A phenylalanine near the end of the target's chain lies in a patch of hydrophobic side chains bordered by lysines and an arginine. The target is a helix-turn-helix domain-containing protein from Enterobacterales, and the binder is a 94-residue minibinder. Every verdict on binding is computed from predicted structures, and nothing is measured.

Target sequence: MTPEQTALQEAIRIAGGQSELARKLSSDDSGPVKQQQVWNWLHREKKPPVKHAVLIEKLTGISKEKLRPDIFSN

Starting design, the first running best: SEEEALALARELLEALKGKSKEEAEKVREKFNKAVDAIGSEEWDRFRDMLNDLIDLAEVIESLSEETLESAAEQIARNHPAPDPTMLEFVRRAQ

## Trial 1: Asp55Lys and Glu58Arg

Binder Asp55 rests against target Val50 and Lys51, and binder Glu58 forms a salt bridge with that lysine. What do Asp55Lys and Glu58Arg do together?

The variant is predicted to bind far worse, and no reliable complex emerges. Two new positive charges probably repel target Lys51, though neither change is tested alone.

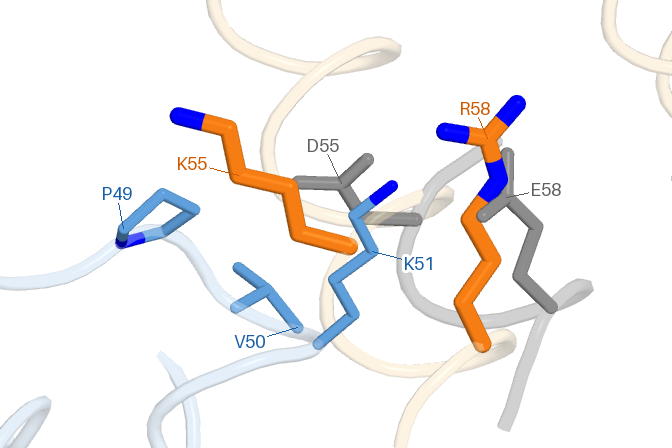
Asp55Lys and Glu58Arg are overlaid on the earlier pose, with old side chains gray, new ones orange, and target Pro49, Val50 and Lys51 blue. Only one of the repeated predictions is pictured each time, with dashes for its possible hydrogen bonds; only those that persist from model to model count as bonds in the text.

## Trial 2: Leu63Glu and Gln74His

Binder Leu63, in a loop, touches target Val54 and Lys64, while binder Gln74 touches target Ile71 and hydrogen-bonds to target Ser73. How do Leu63Glu and Gln74His fare?

The predicted effect is strongly negative, leaving the binder's placement uncertain. A charge against hydrophobic target Val54 may be costly, but the histidine could also contribute.

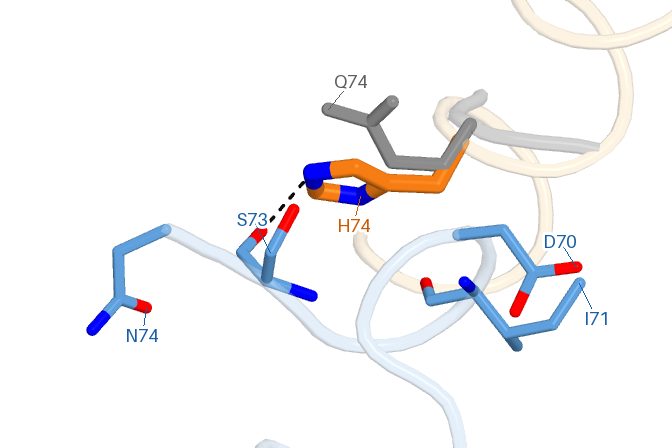
Gln74His is shown with target Asp70, Ile71, Ser73 and Asn74.

## Trial 3: Leu63Ile and Gln74Thr

What if the same two residues, which touch target Val54, Lys64, Ile71 and Ser73, undergo Leu63Ile and Gln74Thr?

This pair is predicted to impair binding. The threonine keeps the glutamine's partners, but the isoleucine touches only target Val54. Binder Asp52 also approaches target Ile71 and the like-charged Asp70. A poorer fit of the branched side chains may be responsible.

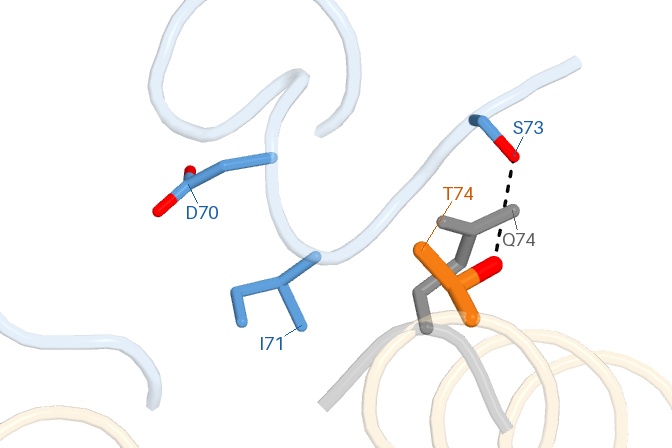
Gln74Thr appears beside target Asp70, Ile71 and Ser73.

## Trial 4: Asn32Asp

Binder Asn32, in helix 2, has no lasting contact with the target. Does Asn32Asp matter?

Predicted binding is about the same, and the change is not kept. The aspartate also stays clear of the target, which probably explains this.

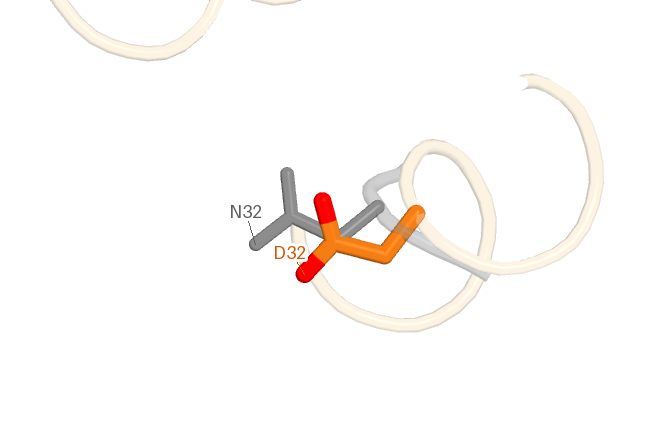
Asn32Asp has no target residue close enough to draw.

## Trial 5: Glu58His and Ser70His

Binder Glu58 pairs with target Lys51, and binder Ser70 grazes target Ile71 and Ser73. What follows from Glu58His with Ser70His?

The predicted effect is roughly neutral, so the starting design stays. Binder His58 leans on target Lys51 without a salt bridge. Binder His70 meets target Phe72 and Asn74 and bonds to the backbone of target Ser73, while binder Leu56 leaves target Phe72. Gains and losses may cancel.

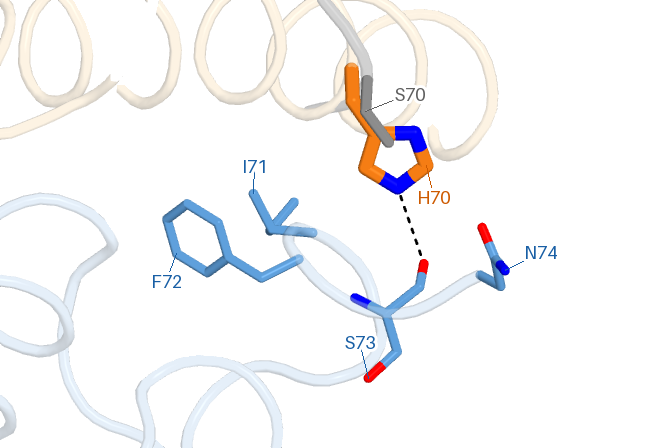
Ser70His is drawn with target Ile71, Phe72, Ser73 and Asn74.

## Trial 6: Gln74Glu

From helix 4, binder Gln74 reaches target Ile71 and Ser73. What does Gln74Glu do?

It is predicted to impair binding severely, with no dependable pose. Glutamate has nearly the same shape but cannot donate a hydrogen bond, and its charge may be unwelcome near target Asp70.

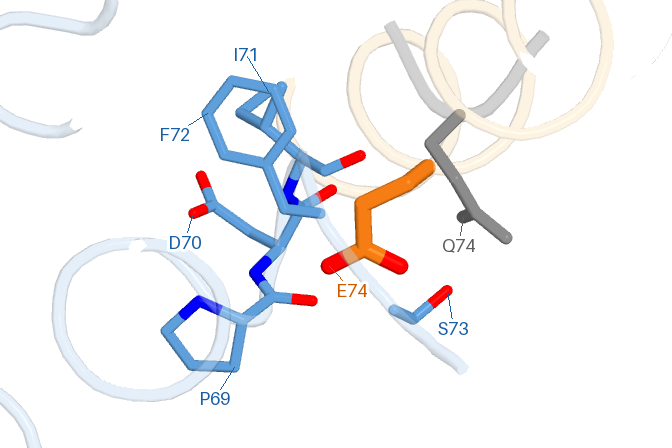
Gln74Glu is overlaid on the earlier pose beside target Pro69 through Ser73.

## Trial 7: Leu63Tyr

Binder Leu63 lies against target Val54 and Lys64. How does Leu63Tyr fare?

The design is predicted to bind much worse and cannot be placed with confidence. A large, rigid ring probably fits poorly in the leucine's space.

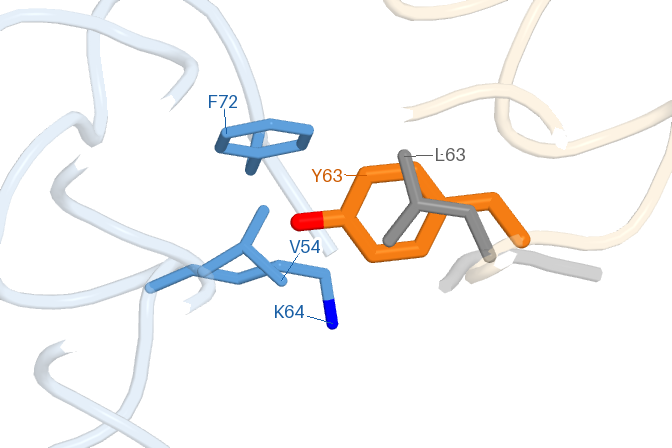
Leu63Tyr appears with target Val54, Lys64 and Phe72.

## Trial 8: Asp52Ile and Ser62Lys

In helix 3, binder Asp52 touches target Val50 and forms a salt bridge with target Arg68, while binder Ser62 hydrogen-bonds to target Lys58. What comes of Asp52Ile with Ser62Lys?

The predicted effect is large and negative, with no clear binding arrangement. Removing an acid near an arginine and setting lysine against lysine could both hurt.

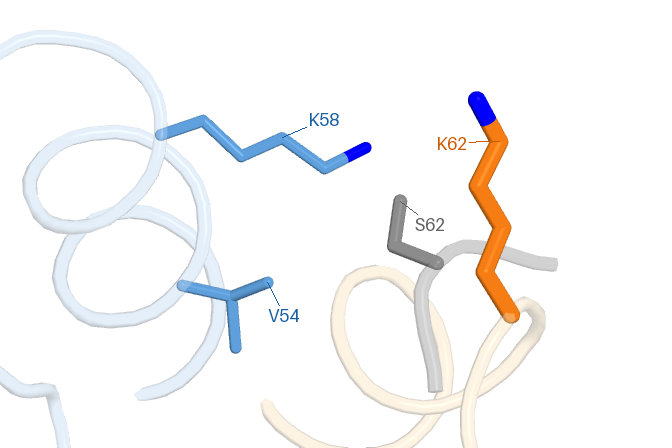
Ser62Lys is overlaid on the earlier pose near target Val54 and Lys58.

## Trial 9: Asp52Leu

What happens when Asp52Leu alone replaces the binder's acid beside target Val50 and Arg68?

The variant is predicted to bind far worse, and its pose is uncertain. Any hydrophobic contact leucine offers apparently fails to make up for the lost carboxylate.

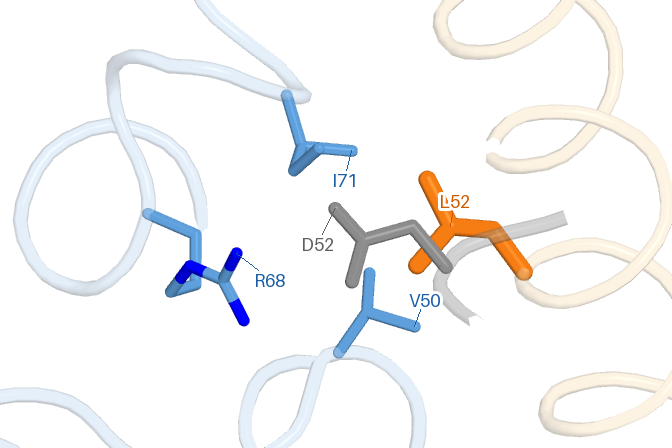
Asp52Leu is shown with target Val50, Arg68 and Ile71.

## Trial 10: Asp52Asn

How does Asp52Asn, which turns that acid into an amide, fare beside target Val50 and Arg68?

It is predicted to impair binding greatly, again without a trustworthy pose. Since asparagine preserves size and polarity, the negative charge seems to be what matters.

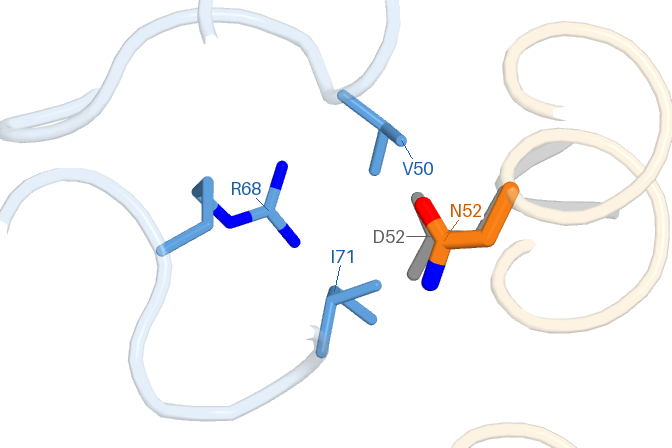
Asp52Asn is drawn near target Val50, Arg68 and Ile71.

## Trial 11: Gln74Asn

Binder Gln74 touches target Ile71 and hydrogen-bonds to target Ser73. What does Gln74Asn do?

The design is predicted to bind better and becomes the running best. The asparagine still touches target Ile71 and bonds to the backbone of both that residue and target Ser73. Binder Ser70 gains a hydrogen bond to the target's own Asn74. The shorter amide seems well spaced for this backbone.

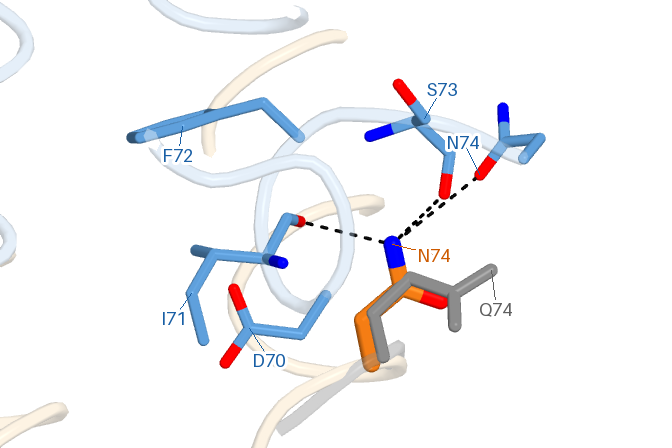
Gln74Asn appears alongside target Asp70 through Asn74.

## Trial 12: Glu23Ala and Ser62Glu

In the running best, binder Glu23 lacks a steady target contact, and binder Ser62 only brushes target Val54 and Lys58. What follows from Glu23Ala with Ser62Glu?

The predicted effect is positive, and both changes are kept. Binder Glu62 lies against target Val54 and Lys58, forming a salt bridge with the latter. Binder Glu25 gains a bridge to target Lys51, while binder Leu56 leaves target Val50. The new acid is the likelier cause, but it is not tested alone.

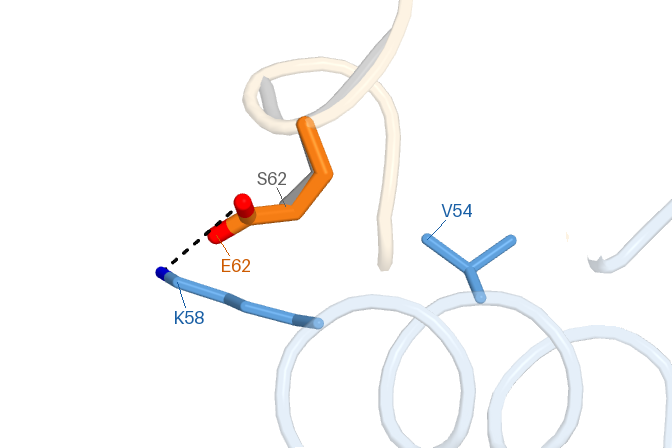
Ser62Glu is shown with target Val54 and Lys58.

## Trial 13: Lys30Glu

Binder Lys30, in helix 2, makes no regular target contact. Does Lys30Glu matter?

The variant is predicted to bind far worse. The glutamate also stays off the target, and binder Leu56 regains target Val50, so the contacts do not explain the result.

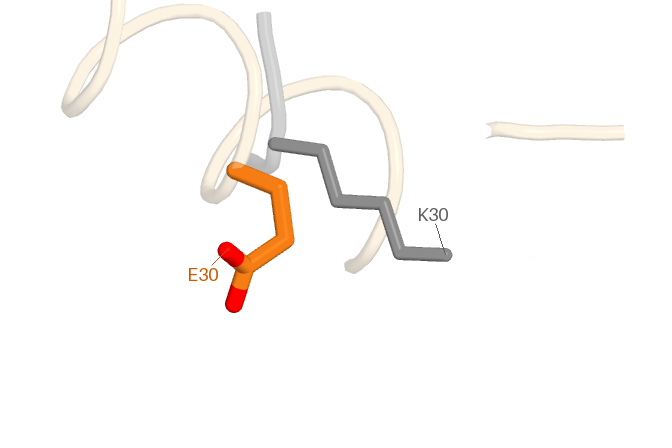
Lys30Glu appears with no target residue in range.

## Trial 14: Ile60Lys

Binder Ile60, in helix 3, has no consistent target partner. What does Ile60Lys do?

It is predicted to impair binding. The lysine finds no partner either. Binder Glu25 loses its bridge to target Lys51, and binder Lys21 bonds to the backbone of target Asp29. The new charge may disturb the binder's own packing.

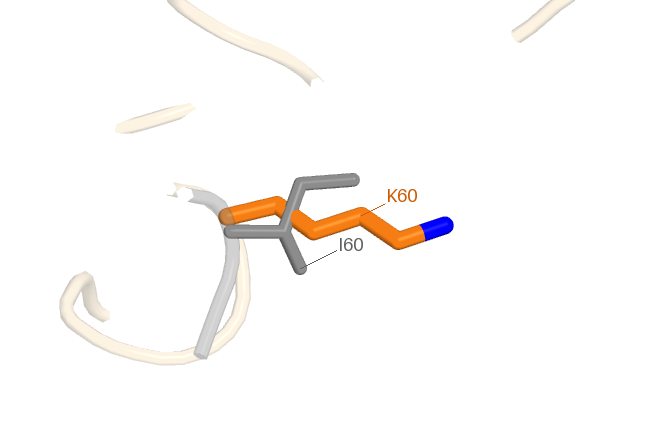
Ile60Lys is shown with no target residue near enough to include.

## Trial 15: Asn74Glu

Binder Asn74 bonds to the backbone of target Ile71 and Ser73. How does Asn74Glu fare?

The predicted effect is strongly negative. The glutamate touches target Ile71 but makes neither bond. Hydrogen bonds from binder Asp55 to target Val50 and from binder Ser70 to target Asn74 also vanish. As in trial 6, an acid seems unable to stand in for the amide.

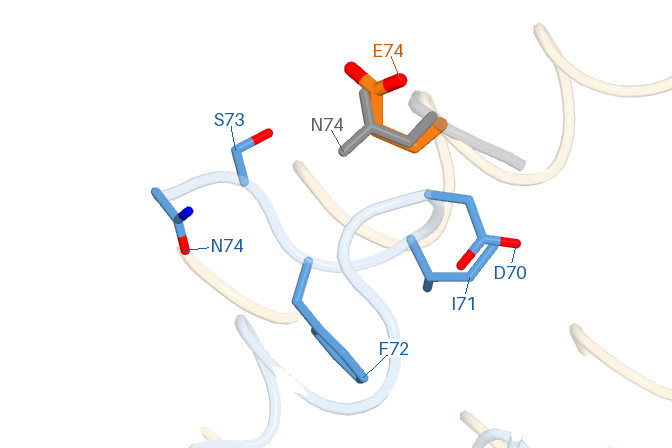
Asn74Glu is drawn beside target Asp70 through Asn74.

## Trial 16: Asp55Met

Binder Asp55 touches target Val50 and Lys51 and bonds to that valine's backbone. What comes of Asp55Met?

The design is predicted to bind much worse. Methionine contacts target Pro49 and Lys51 without the hydrogen bond, and among other shifts binder Glu25 loses its salt bridge. Hydrophobic contact probably cannot replace a short acid that grips the backbone.

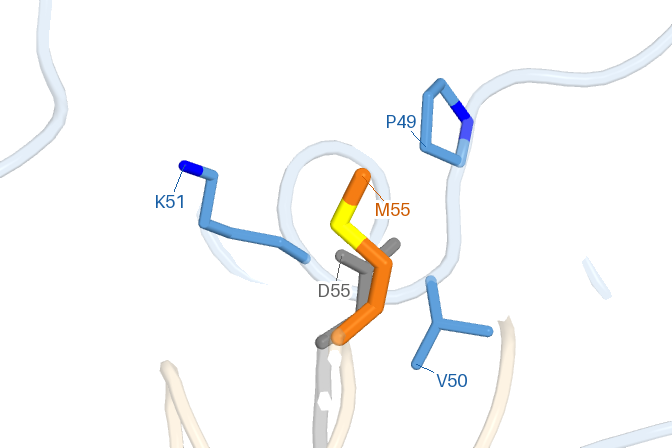
Asp55Met appears with target Pro49, Val50 and Lys51.

## Trial 17: Val59Trp and Asn74Lys

Binder Val59 sits against target Lys51 and Val54, and binder Asn74 holds the backbone of target Ile71 and Ser73. What do Val59Trp and Asn74Lys do?

Together they are predicted to impair binding sharply. The tryptophan adds contacts with target Leu55, Lys58 and the Lys51 backbone, but binder Glu62 leaves target Val54. The new lysine bonds to target Ser73 but not Ile71. Crowding, the lost bond or both may be responsible.

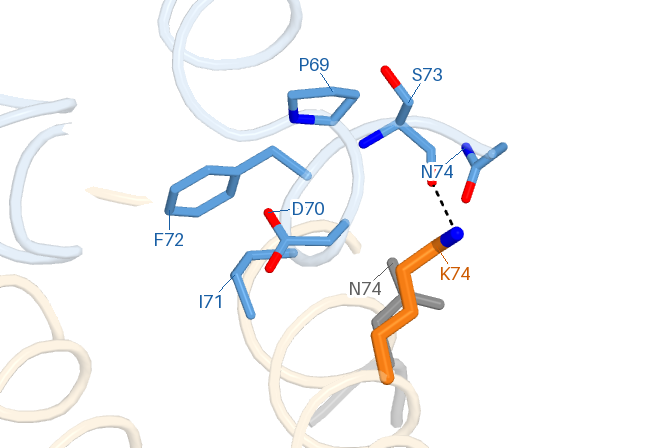
Asn74Lys is shown with target Pro69 through Asn74.

## Trial 18: Phe46Arg

Binder Phe46, in helix 3, makes no sustained target contact. Does Phe46Arg matter?

It is predicted to improve binding and is kept. The arginine has no steady target partner either. Binder Lys21 bonds to the backbone of target Asp29, while binder Glu25 and Asp52 lose their bridges to target Lys51 and Arg68, respectively. These contacts leave the gain unexplained.

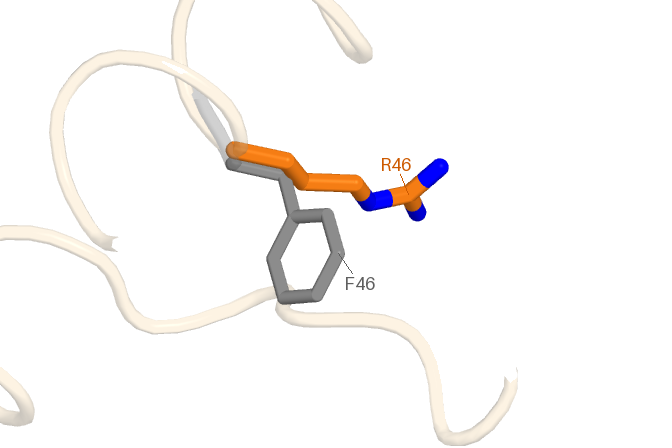
Phe46Arg has no target residue within drawing distance.

## What this target wants

The best design overall carries Glu23Ala, Phe46Arg, Ser62Glu and Gln74Asn. It has a confidently modelled interface and is predicted to bind far better than the starting design.

Final sequence: SEEEALALARELLEALKGKSKEAAEKVREKFNKAVDAIGSEEWDRRRDMLNDLIDLAEVIEELSEETLESAAENIARNHPAPDPTMLEFVRRAQ

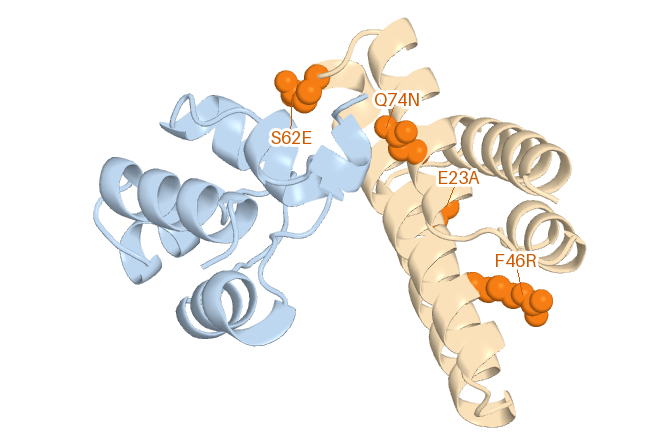
The final complex shows the target in pale blue, the binder in pale orange and the changed side chains as orange spheres.

The predictions favor acids along binder helix 3. Binder Asp55 holds the backbone of target Val50 and Lys51, and binder Glu62 pairs with target Lys58. Aspartate is preferred at binder position 52, although its salt bridge is absent from the final model. Binder Glu58 seems more replaceable.

For hydrophobic contact, they favor keeping binder Val59 and Leu63 against target Val54. Binder Leu56, Thr67 and Ala71 surround target Phe72, and binder Ile75 meets target Ile71, though no trial varies these four. At binder position 74 they favor a neutral amide, ideally asparagine, to bond with the target's backbone.

In the binder, the predictions argue against removing the acids at 52 and 55, a bulky ring at 63 and possibly 59, and a charge at 60 or 74. Positions away from the interface also need checking, since Lys30Glu and Phe46Arg shift predicted binding in opposite directions.